Scientist: The site on the putative ABC transporter ATP-binding protein YxlF mixes greasy side chains with arginines and exposed backbone. How does a minibinder cover the hydrophobic parts while satisfying the polar groups beside them?

The target is: MSEYILKTTNLTKTYKGYHAVNNVSIALKPGKIYGLVGRNGAGKSTLMRLIAGLSYPSSGEIELFGHTKESELQVERRRMGCMIESPSINLSMTAKENMRLHRIIRGIPNEEIEDELLKLLDIANTGKKKVKNFSLGMKQRLGIAITLLNNPEFLILDEPINGLDPLGIVKIRKLLIKLCDEKNMTILISSHNLPEMYQLANDYIFINKGEIIETLTLEELDEHCKHYLLLQSTDVCKLVNVIERKLNTTNFKVMPDNSVQLFDYIDDKELVGKTLFENEVAITNLSNEGGTLEDYFVSMVGGIDNV

The starting binder is: MDRRFVRQVVEFFEKKKDSGEKAKDIVEKFIKKYKDKLDYKTVEEVIKILIKKSKGKNPYYYIHIIIDLLEKFKELR

Folding the sequences together gives this model.
Amino acid sequence: MSEYILKTTNLTKTYKGYHAVNNVSIALKPGKIYGLVGRNGAGKSTLMRLIAGLSYPSSGEIELFGHTKESELQVERRRMGCMIESPSINLSMTAKENMRLHRIIRGIPNEEIEDELLKLLDIANTGKKKVKNFSLGMKQRLGIAITLLNNPEFLILDEPINGLDPLGIVKIRKLLIKLCDEKNMTILISSHNLPEMYQLANDYIFINKGEIIETLTLEELDEHCKHYLLLQSTDVCKLVNVIERKLNTTNFKVMPDNSVQLFDYIDDKELVGKTLFENEVAITNLSNEGGTLEDYFVSMVGGIDNV
Amino acid sequence: MDRRFVRQVVEFFEKKKDSGEKAKDIVEKFIKKYKDKLDYKTVEEVIKILIKKSKGKNPYYYIHIIIDLLEKFKELR
């Protein structure tokens, strides 16, 4: 049994001399939600199309469920569910008709799964309404329901929460977490919105200009966005001594410019200020600092575009 | 539907798999290219061929094509 559900090695896709995906090597373990994060045009959909077999690599290798041969990949892709770019739905049909069409085309014999998934995705009550008259959120939920017809082990969702209202986002998030936790489903989900992915993914894959910039666990992402009190003093040695002795913490970092980042007491700036004053530490700055998820996102995918 | 056209249909869609084009655009190009050969009956046969392909191999590509052909098929009726 393979350690990874998906592994790519130097995966490359070229269109008319443009590298849409360039030397991408990733490895996804089973039972996790992976966030593929990048701006539109960064290669997210192209990478997902390659994994799903909607296009062929120009070079490199795809290993899926432990298999690398193209004939075997085609078989293994039956164990996947995919919604890439837009839902594959017939706008002139109802939700139920779409479920039946996809179930029959894929050769899935269990008719009861149609209603079960419509209930799960909160679209069972749409009756005779044609999908062309669905909201964006209803179309997205139907698209996800279709991807679940074959009870996949690996789910690929391209921007599934884009354009949804806050309630719709919460519903999709809870569903995906439930699928991952209860069915041990592995989910690769793309987004250009890191804050929304932060509430969902276990691991993060940052992509820009067709290349993987960074792969992080949630813990590693949290370290990059860590909040702190910024302390600046004319006497950094005295500052550090008072922090250790009077605030009883070593949870701080002295920076090359002699500023101090204090990771305790973040919500108690008044206590910190009083303690430093009472111990005659001359401070020139005491402020709440730290990178937001948005700032980190821009640094990883936005600033690189400008270089 | 003759064997030559069946082969042309399969080759057309297999070649377009690697194009990066959306299924909707591929279907529109297919219909435009073969309009002299396409009627209600031949489109039905094309869909049957693609259903067979979707079950045996890369299911997602052919499913996308089938869905868009079915939409256009309604318009031909």

Colleague: Mainly through its fourth helix, helped by nearby loops. All structures and binding effects here are computed, not measured, and may be mistaken.

Scientist: How is predicted binding affected by G20P with P59L in the binder?

Colleague: Very negatively. Loop residue G20 only grazes the target's Y15 and R49, and P59, in helix 4, has no steady contact. The variant has no reliable pose, so contacts can't explain it. Proline may restrict a loop that needs glycine's flexibility.

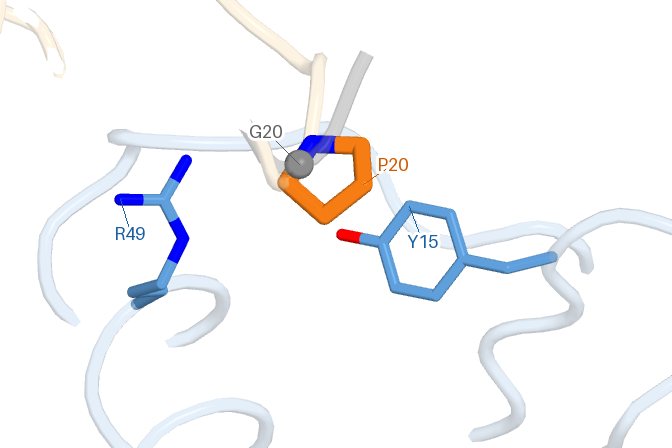
G20P overlaid on the earlier pose near target Y15 and R49, with the old side chain gray, the new orange and target residues blue. Each close-up shows one of several predicted models, with close polar atoms joined by dashes; the text follows the consensus of the predictions, so the two can differ.

Scientist: Is the K17R, D18N, Y60F variant expected to bind worse?

Colleague: No, better, and it becomes the working design. R17, in helix 1, keeps its hydrogen bond to target Y56, while loop residue N18 trades a salt bridge with target K13 for a hydrogen bond. In helix 4, F60 loses tyrosine's hydrogen bond to the target's M80 backbone but nestles against A52, R77, M80, G81 and C82. That largely nonpolar pocket may suit phenylalanine, though the mutations share the credit.

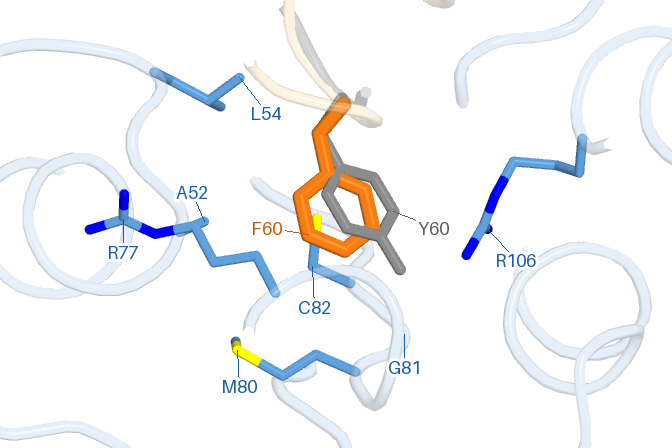
Y60F among target A52, R77, M80, G81 and C82.

Scientist: Does D2S with F60H and E71I improve or worsen modelled binding?

Colleague: Neither; it looks neutral, so the working design stays. Position 2 makes no steady contact either way. H60 covers less of the pocket but hydrogen-bonds to the target's R77 and M80 backbone, perhaps compensating. I71, in helix 4, still touches target N90 but loses glutamate's hydrogen bonds to the L91 and S92 backbone.

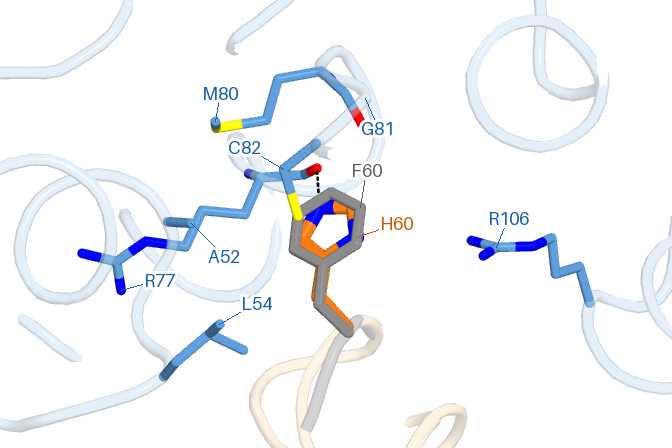
F60H beside target R77, M80 and C82.

Scientist: Tell me plainly whether I66F with E71F helps or harms predicted binding.

Colleague: It harms it badly. In helix 4, I66 rests on target I105 and E71 against the N90–S92 loop. No trustworthy pose emerges, so I can only suspect that the rings are too bulky there.

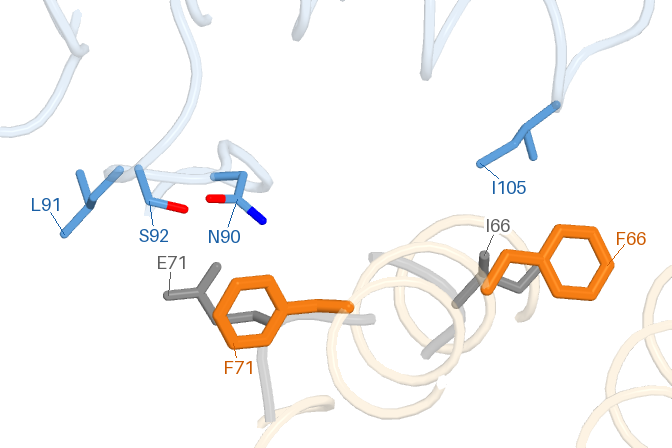
E71F and I66F with target N90, L91, S92 and I105.

Scientist: Will the target be bound less tightly after P59L and I63E?

Colleague: No, more tightly, by prediction, and this becomes the working design. Position 59 shifts from the target's R77 and R78 to R106. E63, in helix 4, keeps isoleucine's contacts with target I105 and R106, adding a salt bridge to R106 and a hydrogen bond to H102. A carboxylate plausibly suits those neighbors, though neither mutation is isolated. Since leucine is tolerated here, G20P looks the likelier cause of the earlier loss.

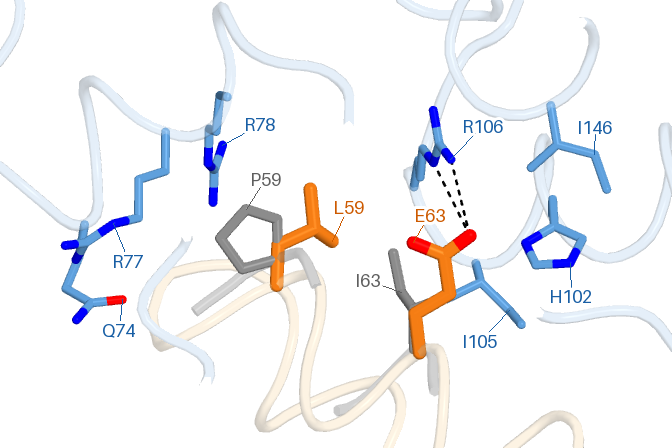
I63E and P59L near target R78, H102, I105 and R106.

Scientist: What do E21S and I67K do to computed binding?

Colleague: They weaken it. Loop position 21 only brushes target R49 either way. I67, in helix 4, sits among the target's I89, N90, L101 and H102, whereas lysine touches just S88 and I89. A charge probably fits this partly greasy patch poorly.

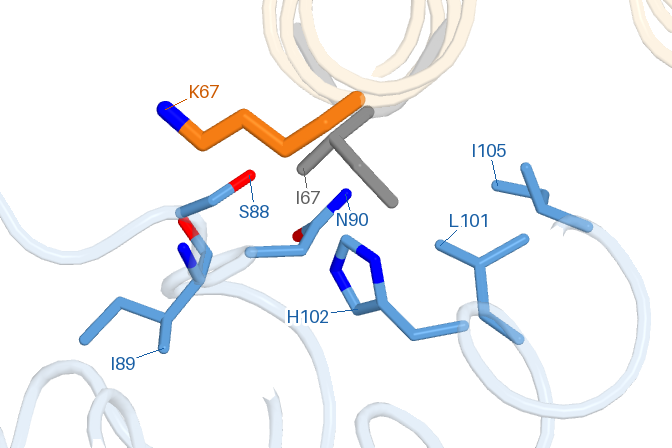
I67K amid target S88, I89, N90, L101 and H102.

Scientist: Is the G20S, F60L, I67F variant going to bind worse?

Colleague: Yes, far worse in the prediction. S20 meets target Y15, and F67 adds target I105 to isoleucine's contacts. But L60 leaves the target's A52, M80 and G81, touching only L54 and C82. The emptier pocket may matter, though any of the mutations could contribute.

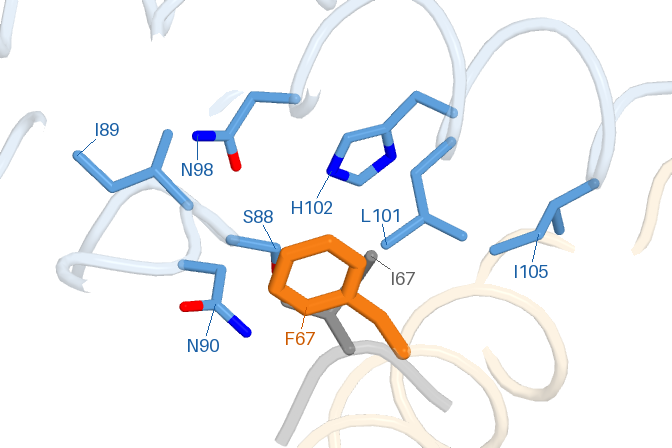
I67F with target I89, N90, L101, H102 and I105.

Scientist: Can you tell me whether G20A with K55E improves or worsens binding?

Colleague: It's predicted to worsen it. A20 leans on target Y15, but nearby binder N18 loses its hydrogen bonds to target K13 and Y56. Position 55, in helix 3, keeps its backbone hydrogen bond to target R78, and the reversed charge gains no salt bridge. Replacing glycine may again disturb the loop.

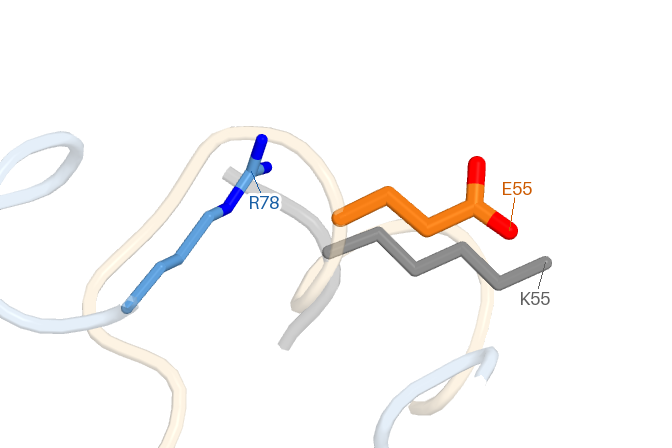
K55E beside target R78.

Scientist: Does F60L with L70Q help or harm?

Colleague: It harms modelled binding greatly. L60 again withdraws to the target's L54 and C82. Q70, in helix 4, still touches target L101, but offers it a polar amide in place of leucine. Both changes plausibly weaken hydrophobic packing.

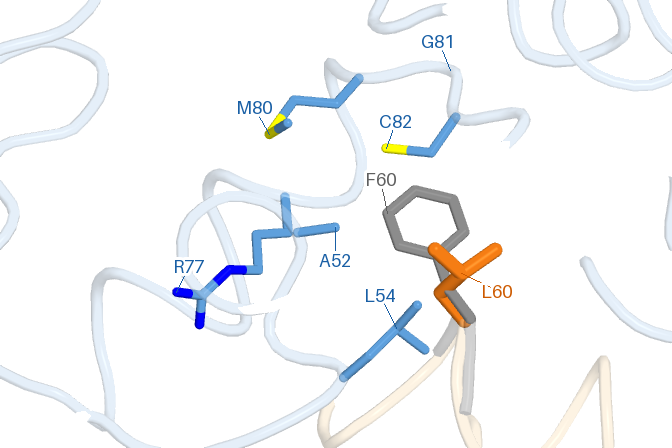
F60L among target A52, L54, M80, G81 and C82.

Scientist: Is the target held less tightly after I66W and E71Y?

Colleague: Yes, much less tightly, the predictions say. The original residues touch the target's I105, N90 and L91, but the variant can't be placed with confidence. Paired aromatics again look poorly tolerated, without showing which position objects.

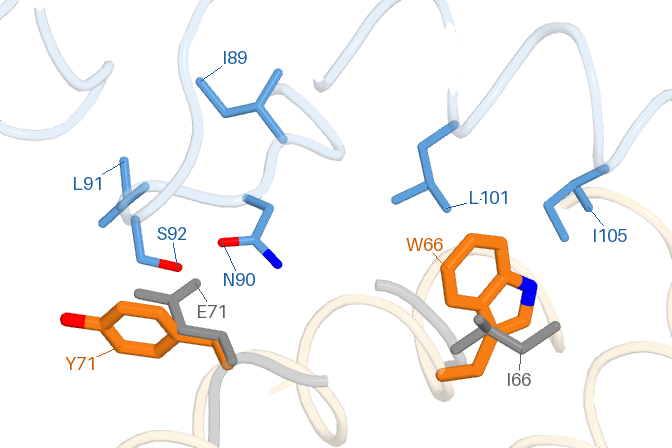
E71Y and I66W near target N90, L91 and I105.

Scientist: How is binding affected by S54A and K55Q?

Colleague: Positively, as modelled, making this the working design. In helix 3, S54 only skims target I105, whereas A54 joins position 55 in hydrogen-bonding to target R78 through its backbone. Q55 also bonds to the target's I104 backbone and lies against G107. Alanine may steady the helix while glutamine's amide finds a partner, but their effects aren't separated.

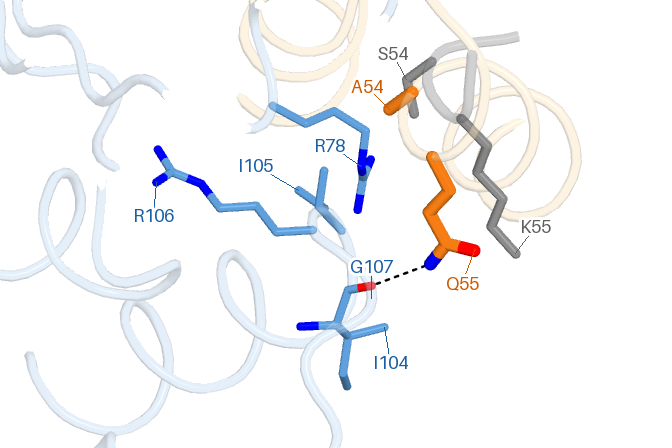
K55Q and S54A with target R78, I104, I105 and G107.

Scientist: Should the K57R, F60V variant bind worse?

Colleague: Yes, it's predicted to. In the loop before helix 4, R57 keeps target Q74 but loses V75. V60 retains only the target's L54 and C82, so valine probably underfills the pocket, as leucine seems to.

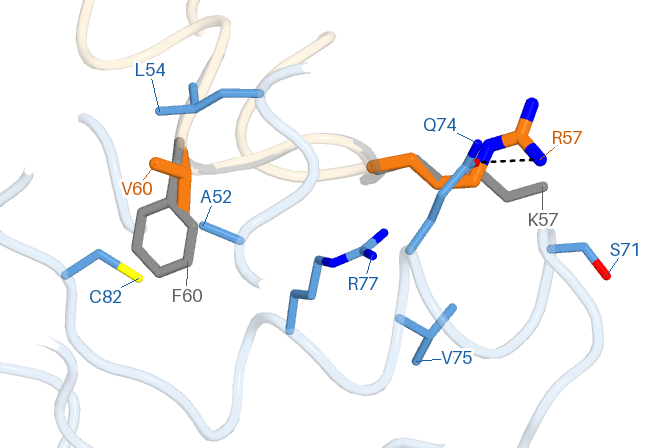
F60V and K57R near target L54, Q74, V75 and C82.

Scientist: Do Q55N, K57E and I67W together improve or worsen predicted binding?

Colleague: They worsen it sharply. The shorter N55 loses the hydrogen bonds to target R78 and I104, and E57 scarcely reaches target Q74. W67 spreads onto the target's S88, N98 and I105, yet its bulk may displace the binder, since binder I51 and N58 also lose contacts.

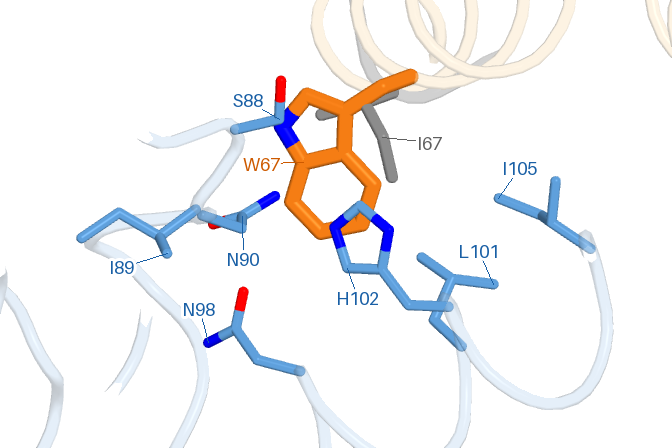
I67W among target S88, I89, N98, L101 and I105.

Scientist: Plainly, does Q55L with N58H and E63N help or harm?

Colleague: It harms computed binding severely. L55 keeps the backbone bond to target R78 and touches R106, but its side chain can't hydrogen-bond to I104. H58, in the loop, loses the backbone pairing with target Q74. N63 gives up the links to target H102 and R106, keeping only I105. Any of these losses could matter.

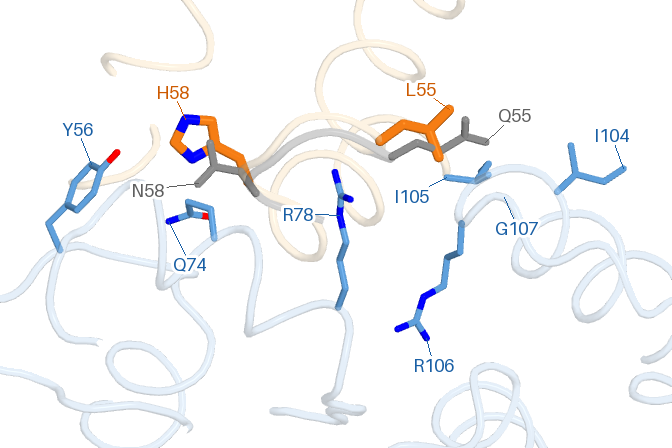
Q55L and N58H with target Q74, R78, I104 and R106.

Scientist: Which design comes out best overall?

Colleague: The one carrying K17R, D18N, S54A, K55Q, P59L, Y60F and I63E. It's predicted to bind far better than the start, with a confidently modelled interface.

Its sequence is: MDRRFVRQVVEFFEKKRNSGEKAKDIVEKFIKKYKDKLDYKTVEEVIKILIKKAQGKNLFYYEHIIIDLLEKFKELR

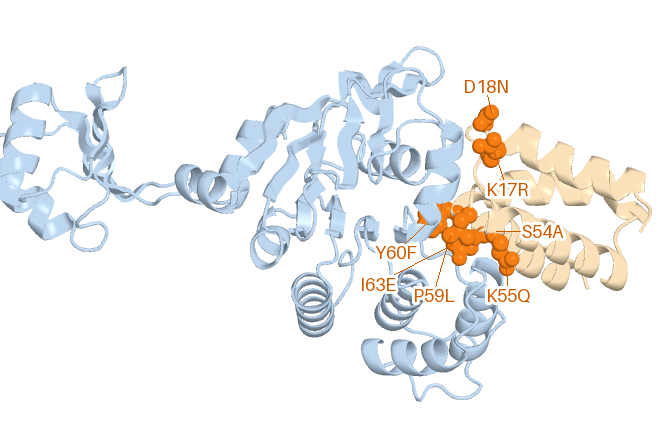
The final complex, with the target pale blue, the binder pale orange and the side chains that differ from the start as orange spheres.

Scientist: So what does this target want from a binder?

Colleague: The predictions favor a ring at binder position 60 in the pocket around target M80 and C82, with phenylalanine in the best design and histidine apparently tolerated. They favor aliphatic residues at 66, 67 and 70 against the target's I105, I89 and L101. Around these, they favor glutamate at 63 for target H102 and R106, glutamine at 55 for the I104 backbone, and binder backbone bonds from 54 and 55 to R78 and from 58 to Q74. Binder R17 and N18 cover target Y56.

They disfavor replacing binder G20, leucine or valine at 60, charge or extra bulk at 67, and aromatics at both 66 and 71. Every variant combines mutations, so each single-position preference remains an inference.